Target, a bacterial polymerase nucleotidyl transferase domain-containing protein: MPRLEKREEILEKLGELKPLLKQEYGVVKLGLFGSVAWGDNTEDSDVDILIEVQRPKFTLFDFVGLKQFLEEKLNCKVDLVMERAIKPRLRKSIFSEVIYV

Starting binder, a nanobody numbered sequentially along its chain: QVQLVESGGGLVQPGGSLRLSCAASRSIDDFYPFGWYRQAPGKERESVASHFSYDGTNYADSVKGRFTISRDNAKNTVYLQMNSLKPEDTAVYYCTTLRAFSTELSWGQGTQVTVSS

In silico complex, binder last:
Amino acid sequence: MPRLEKREEILEKLGELKPLLKQEYGVVKLGLFGSVAWGDNTEDSDVDILIEVQRPKFTLFDFVGLKQFLEEKLNCKVDLVMERAIKPRLRKSIFSEVIYV
Amino acid sequence: QVQLVESGGGLVQPGGSLRLSCAASRSIDDFYPFGWYRQAPGKERESVASHFSYDGTNYADSVKGRFTISRDNAKNTVYLQMNSLKPEDTAVYYCTTLRAFSTELSWGQGTQVTVSS
Repeated sequence: MPRLEKREEILEKLGELKPLLKQEYGVVKLGLFGSVAWGDNTEDSDVDILIEVQRPKFTLFDFVGLKQFLEEKLNCKVDLVMERAIKPRLRKSIFSEVIYV
Repeated sequence: QVQLVESGGGLVQPGGSLRLSCAASRSIDDFYPFGWYRQAPGKERESVASHFSYDGTNYADSVKGRFTISRDNAKNTVYLQMNSLKPEDTAVYYCTTLRAFSTELSWGQGTQVTVSS
């Protein structure tokens, strides 16, 4: 798959999923970053997805369920990252490259 | 696969403290979230603490302010410090993590914590 075509495919699917992710998991920010966002991916590259969740008592089971759901819908391996779990000093760099849907 | 071994459980009086350890068999990346769950007899397994690297820790309301999760990456170990223990904290405690690129959680065997006068 060409690099830019994979990026646009993932972004379109994430945009379609966002309302459901908000309803089911409390996702309020959803974005793509990393090699797929840059167009610098290989065929086996993870899809790096940034989220922010506003839901009380979001647990590890919820995180796993969300990761599994995204992998099923996108048909690829997903590296799921919560915004608040990013090292503070790295947040500006990562946020500058994120493509939000 | 990562293997997890819990230790530090035991019998303690109400008001006492215990520190649980969860040693991982190999290096855990910062993107491997960890959790502590517990299961009392006749009850479903419940979340105690979920640790998402930096600043990303959620605690059950019943333990908030009394329990603290932490990790030591150099030792590949996650800890649960349990203070002001109550009889209702009696359970088998399990640590769990998600290995990168996996949809399956890895679980330890569990360690018994009994809080009794």

All structures and outcomes here were computed, with predictions standing in for binding assays.

## Step 1

Our calculations indicated that A100L + S102T + L105Q strongly disfavored complex formation. Of these CDR3 residues, only L105 had been firmly engaged, resting on the target's helical L60, F61 and V64. The variant could not be placed reliably. Polar glutamine may have suited that greasy patch poorly, though no swap was tested alone.

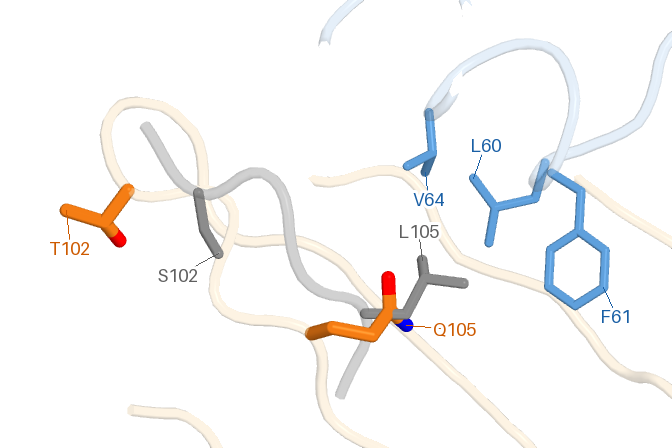
L105Q and S102T overlaid on the earlier pose by target L60, F61 and V64, with old side chains gray, new ones orange and target residues blue. Only one of the repeated predictions is pictured each time, with dashes for its possible hydrogen bonds; the text counts only contacts that most of the models share.

## Step 2

P33Y + Y54M + L98D was predicted to be highly unfavorable. Binder P33 (CDR1) had lain against target L60 and F63, Y54 (CDR2) against K87, and L98 (CDR3) against F63 and V64. No dependable pose emerged. Burying aspartate's charge among hydrophobic side chains was one plausible cost, and tyrosine's bulk another.

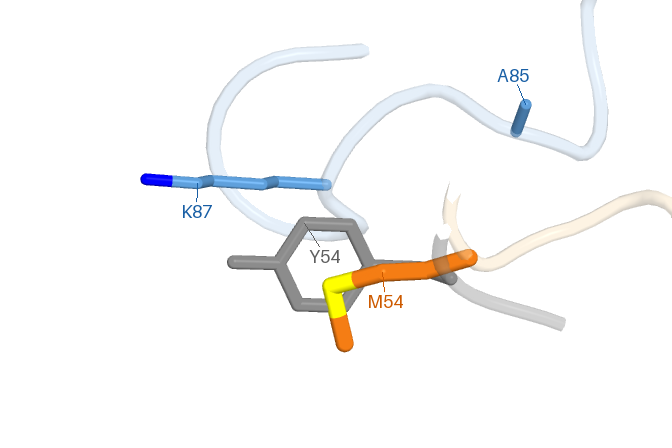
Y54M overlaid on the earlier pose near target A85 and K87.

## Step 3

With P33A + Y54G + S102T applied, predicted binding was reduced. The swaps trimmed the binder side chains meeting target L60, F63 and K87, and added a methyl where S102 grazed target K67. The resulting pose was too uncertain to show which change mattered.

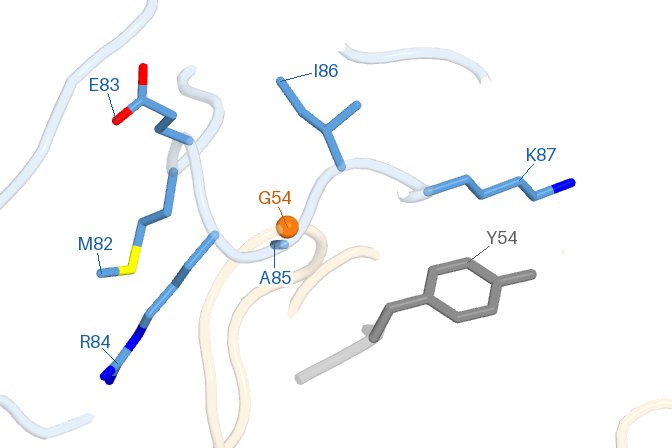
Y54G overlaid on the earlier pose beside target M82 through K87.

## Step 4

According to the model, G56L + L105M likely enhanced binding, and this variant became the current lead. In CDR2, G56 had only brushed target R84, whereas leucine packed against both M82 and R84. Methionine kept the binder's contacts with target L60, F61 and V64. The added hydrophobic surface may have outweighed binder Y54 leaving target K87.

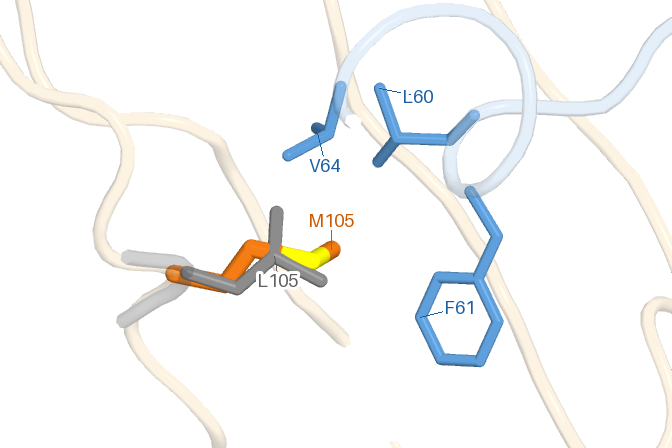
L105M with target L60, F61 and V64.

## Step 5

Y32L + F34M + S50Y left the predicted hold on the target far looser than the current lead's. In CDR1, Y32 had contacted target F63, and F34 had skimmed L60. In CDR2, S50 had sat against target T59 and L60, hydrogen bonding to the L60 backbone. Tyrosine may have been too large there, but no trustworthy pose was available to check.

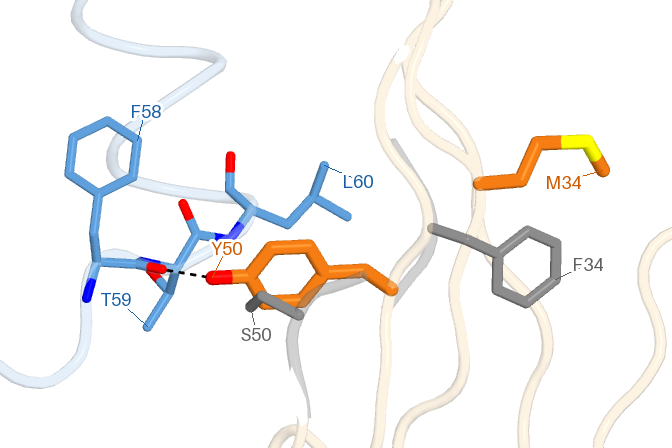
S50Y and F34M near target F58, T59 and L60.

## Step 6

Our calculations indicated that S53T + S102T disfavored complex formation. Threonine at CDR2 position 53 kept serine's contact with target A85 and added R84, while position 102 still only grazed target K67. Binder S50 stopped packing against target L60. These small changes did not clearly explain the decline.

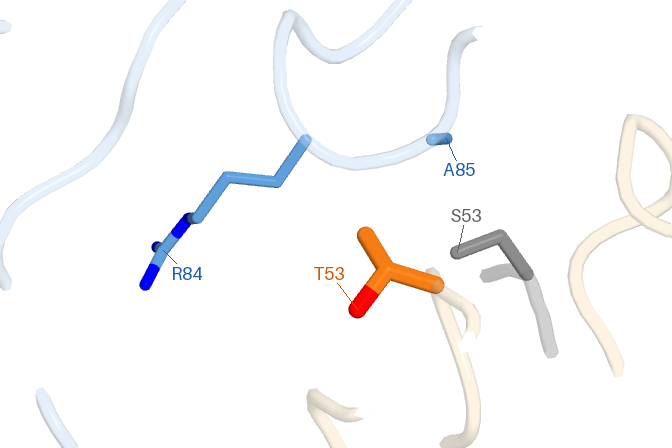
S53T with target R84 and A85.

## Step 7

T57P + L98I came out as strongly unfavorable in the prediction. Binder T57 had no lasting target contact, while L98 had packed against target F63, V64 and K67. The variant found no reliable pose. Proline removes a backbone NH and restricts the chain, so it may have distorted CDR2.

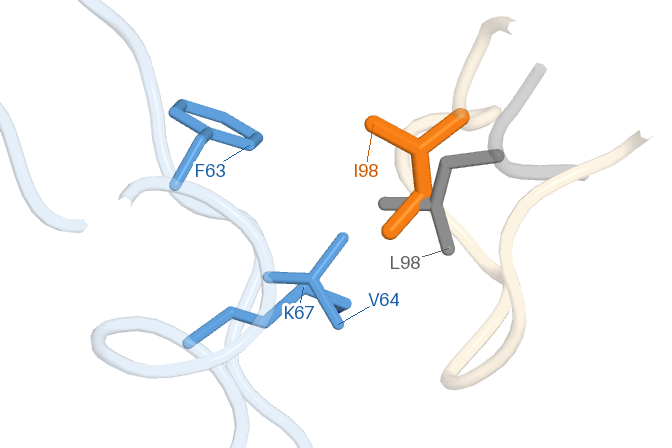
L98I near target F63, V64 and K67.

## Step 8

With F34V + L56P + T103G applied, expected binding fell sharply. Binder F34 had skimmed target L60, L56 had covered M82 and R84, and T103 in CDR3 had met K67 and Q68. The new pose was unresolved. Residue 34 usually points into a nanobody's core, so shrinking it might have unsettled CDR1.

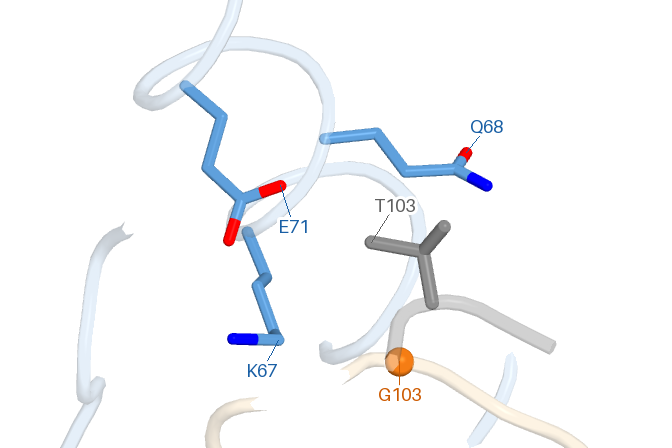
T103G overlaid on the earlier pose near target K67, Q68 and E71.

## Step 9

From what the model said, Y32Q + N58D + T103G likely enhanced binding, and all three swaps entered the current lead. Binder D58 in CDR2 retained asparagine's hydrogen bond to the target's F58 backbone and now packed against K57 and F58. Its negative charge plausibly suited the lysine.

Binder Q32 gave up tyrosine's contact with target F63, and G103 lost threonine's packing on K67 and Q68. Elsewhere, binder D30 and F31 reached target K87 and L90, and Y59 replaced D61 at target K57 with a backbone hydrogen bond.

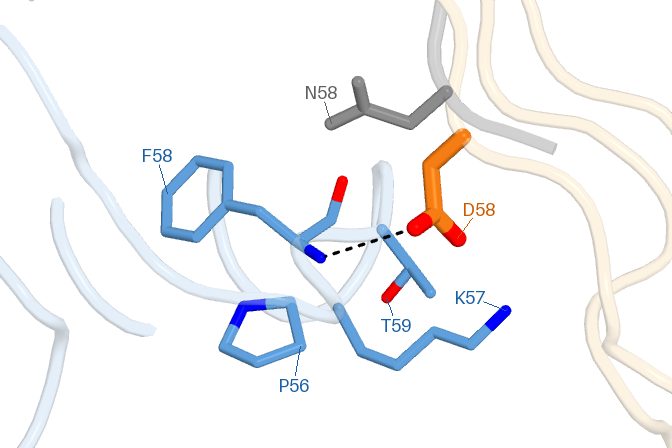
N58D with target P56, K57, F58 and T59.

## Step 10

P33A + L56P + L98I tightened the predicted hold, and the variant became the current lead. The pose shifted. Binder A33 stayed on target L60, I98 traded V64 for L60 while keeping F63, and P56 let go of M82 and R84. Binder Q32 now lay against target F63 and hydrogen bonded to the backbone of L80 and M82, while D30 and F31 lost contacts along A85 to K87.

Satisfying that target strand with glutamine's amide may have driven the gain. Each swap had appeared in a losing combination, so its companions evidently mattered.

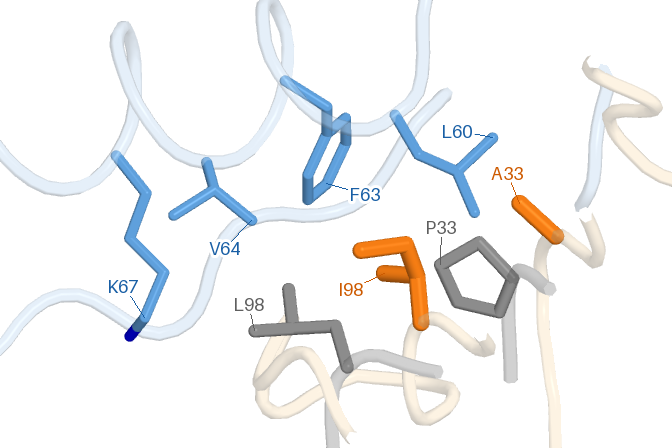
L98I and P33A with target L60, F63, V64 and K67.

## Step 11

Our calculations indicated that A33S + S53G + F101N heavily disfavored complex formation. In CDR3, F101 had packed against target V81 and I94 and paired its backbone with L80; asparagine merely brushed D79. Binder S33 kept target L60, but G53 loosened from A85, and Y54 left A85 and K87. Losing the aromatic anchor at 101 seemed the likeliest cause.

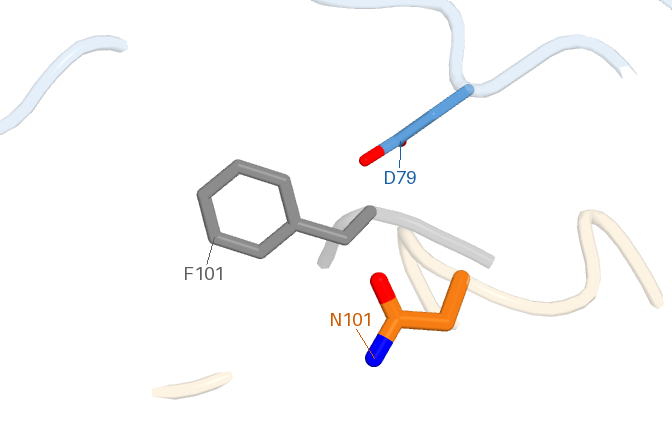
F101N near target D79, with the old binder overlaid on the new pose.

## Step 12

Q32M + S53M had essentially no predicted effect, so the current lead stayed. Binder M32 kept target F63 and gained V81 and A85, but could not make glutamine's hydrogen bonds to L80 and M82. Binder M53 met target A85 as serine had, and F101 lost its backbone pairing with L80. Extra packing may have offset the missing bonds.

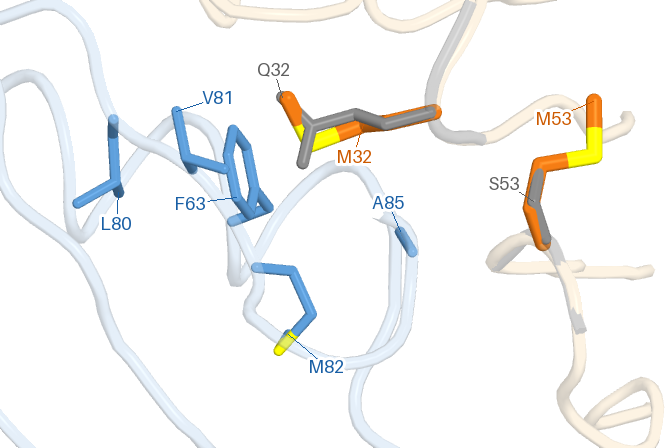
Q32M and S53M with target F63, L80, V81, M82 and A85.

## Step 13

With D58Y + G103W applied, predicted binding was greatly reduced. Binder Y58 packed against target K57 and T59 but forfeited aspartate's salt bridge and backbone hydrogen bond to K57. Where G103 had lightly touched the target, tryptophan pressed on F63, V64, K67 and L80. Binder A33 came off target L60, and Y54 off K87 and P88, suggesting that the added bulk displaced other contacts.

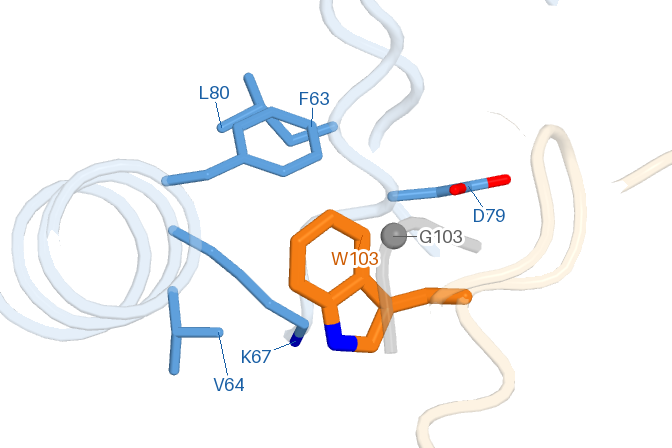
G103W with target F63, V64, K67, D79 and L80.

## Step 14

The model suggested that F34L + T97L + I98L greatly diminished binding. Binder position 34 still skimmed target L60, but in CDR3, L97 lost threonine's light touch on L60, and L98 kept only F63. Binder F101 and S102 lost their backbone hydrogen bonds to target L80 and K67, and M105 left F61. Changes at the base of CDR3 may have repositioned the whole loop.

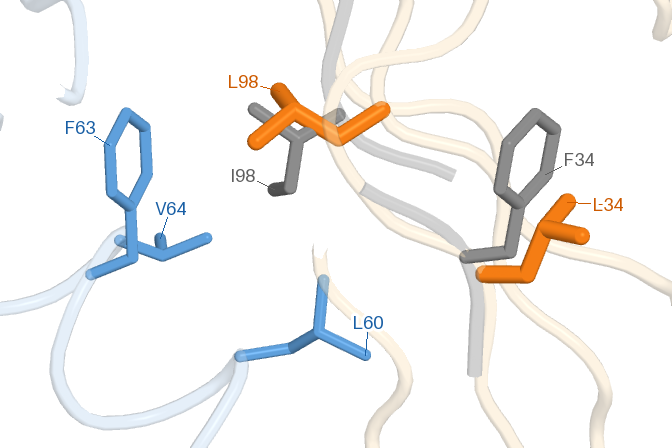
I98L and F34L near target L60, F63 and V64.

## Step 15

F52Y + Y54W left the modelled hold much looser. In CDR2, F52 had nestled among target F58, L60, F63 and M82, while Y54 had covered A85, K87 and P88. No credible pose resulted. A hydroxyl in that nonpolar pocket could have been costly, as could the larger ring at 54.

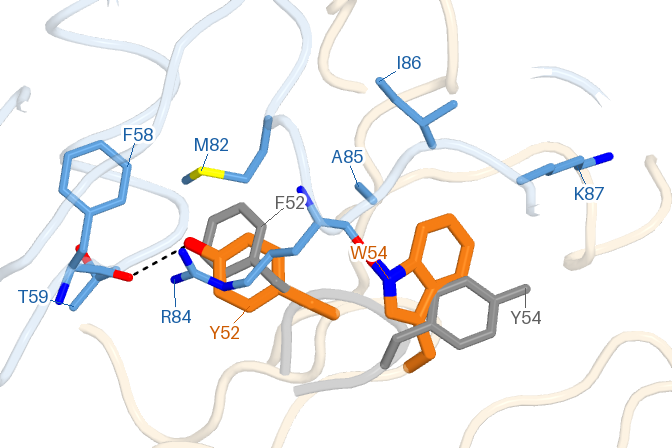
Y54W and F52Y near target F58, T59, M82 and R84 through K87.

## Step 16

Our calculations indicated that G35R + S50T strongly disfavored complex formation. Binder G35 in CDR1 had just reached target L60, and S50 had grazed F58, T59 and L60. The variant's placement was uncertain. Those light contacts may have reflected a tight space with no room for a long, charged arginine.

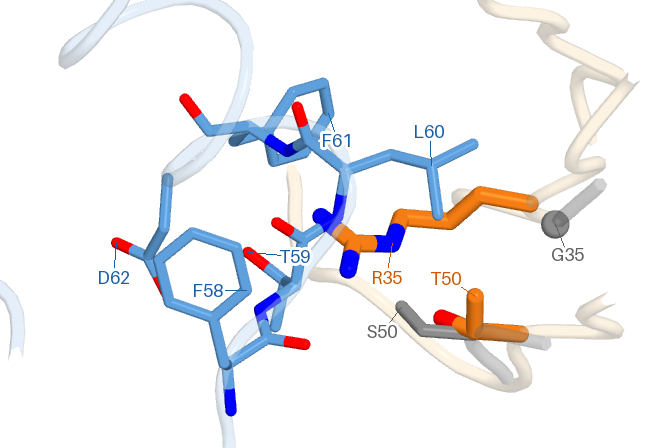
G35R and S50T overlaid on the earlier pose beside target F58 through D62.

## Step 17

S102D + G103N was computed to be very unfavorable. Binder D102 lost serine's backbone hydrogen bond to target K67 and sat near the like-charged D79. Unlike glycine, binder N103 packed against target F63, K67, D79 and L80, and bonded to the L80 backbone. Meanwhile binder F101 lost target L80, V81 and I94, which probably cost more than asparagine supplied.

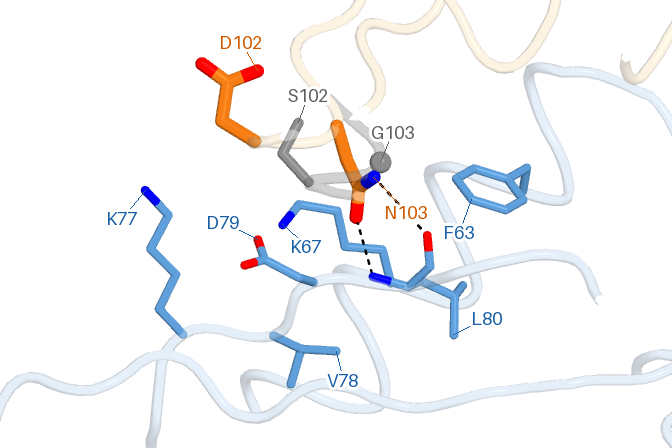
G103N and S102D with target F63, K67 and K77 through L80.

## Step 18

With D55S + E104D applied, predicted binding was enhanced, and both swaps joined the current lead. In CDR2, S55 replaced aspartate's packing and salt bridge at target R84 with a hydrogen bond. In CDR3, shortening glutamate to aspartate moved the salt bridge from target K77 to K67. That may have secured the loop against the target helix, though neither swap was isolated.

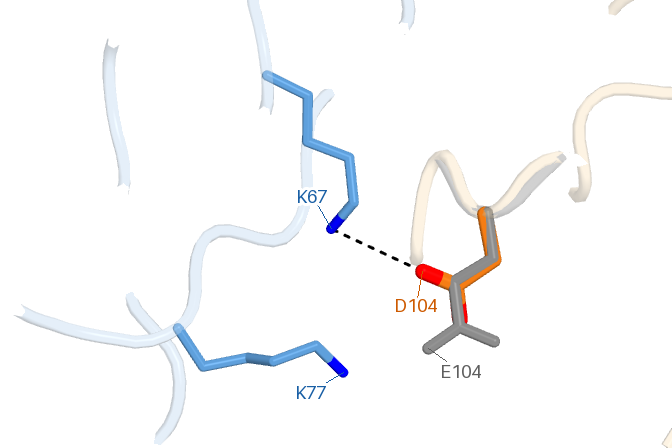
E104D with target K67 and K77.

## Step 19

By the model's account, D58G + Y59D + F101S likely diminished binding. Binder G58 lost aspartate's light contact with target K57 and F58, and D59 exchanged a backbone hydrogen bond to K57 for a salt bridge with R84. Binder S101 only brushed target D79, abandoning L80, V81, L90 and I94. New backbone bonds from binder F52 and Y54 to target A85 and R84 apparently did not compensate.

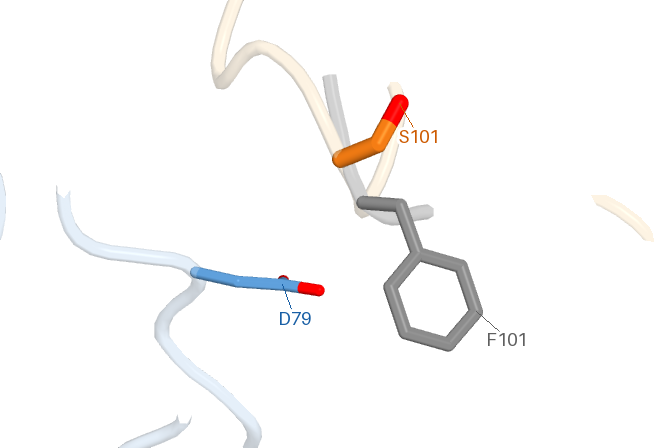
F101S near target D79, with the old binder overlaid on the new pose.

## Final design

The step 18 design was the overall best, with a confidently modelled interface and far better predicted binding than the start. It carried Y32Q + P33A + D55S + G56P + N58D + L98I + T103G + E104D + L105M.

Final sequence: QVQLVESGGGLVQPGGSLRLSCAASRSIDDFQAFGWYRQAPGKERESVASHFSYSPTDYADSVKGRFTISRDNAKNTVYLQMNSLKPEDTAVYYCTTIRAFSGDMSWGQGTQVTVSS

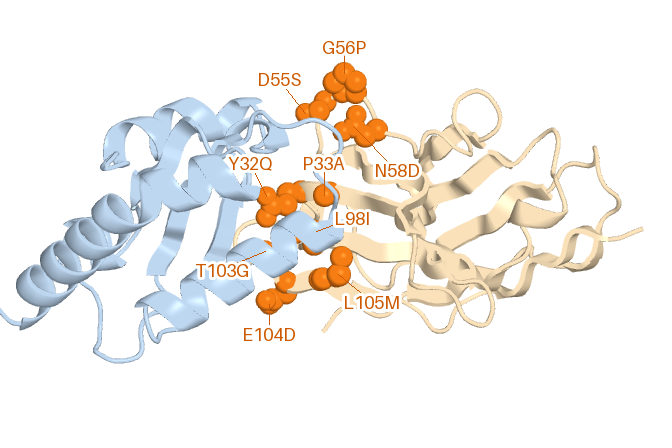
The final complex, with the target pale blue, the binder pale orange and changed side chains as orange spheres.

## What the target wants

The predictions favored nonpolar cover over target L60, F61, F63 and V64, supplied by binder A33, F52, I98 and M105, with framework Y37 and R45 on F61. They also favored aromatic rings at binder 101, against target V81, L90 and I94, and at 54, along A85 to P88.

Polar groups did best with specific partners. Binder Q32 bonded to the backbone of target L80 and M82, although methionine with S53M fared similarly, and the backbone of binder 101 and 102 paired with L80. At the rim, binder D104 met target K67, D61 met K57, and S55 met R84.

Since swaps always came in groups, the cautions are inferences. The predictions argued against small polar residues at binder 101, polar or charged ones at 98 and 105, larger ones at 35, 50, 52 and 103, and replacing F34 or S102.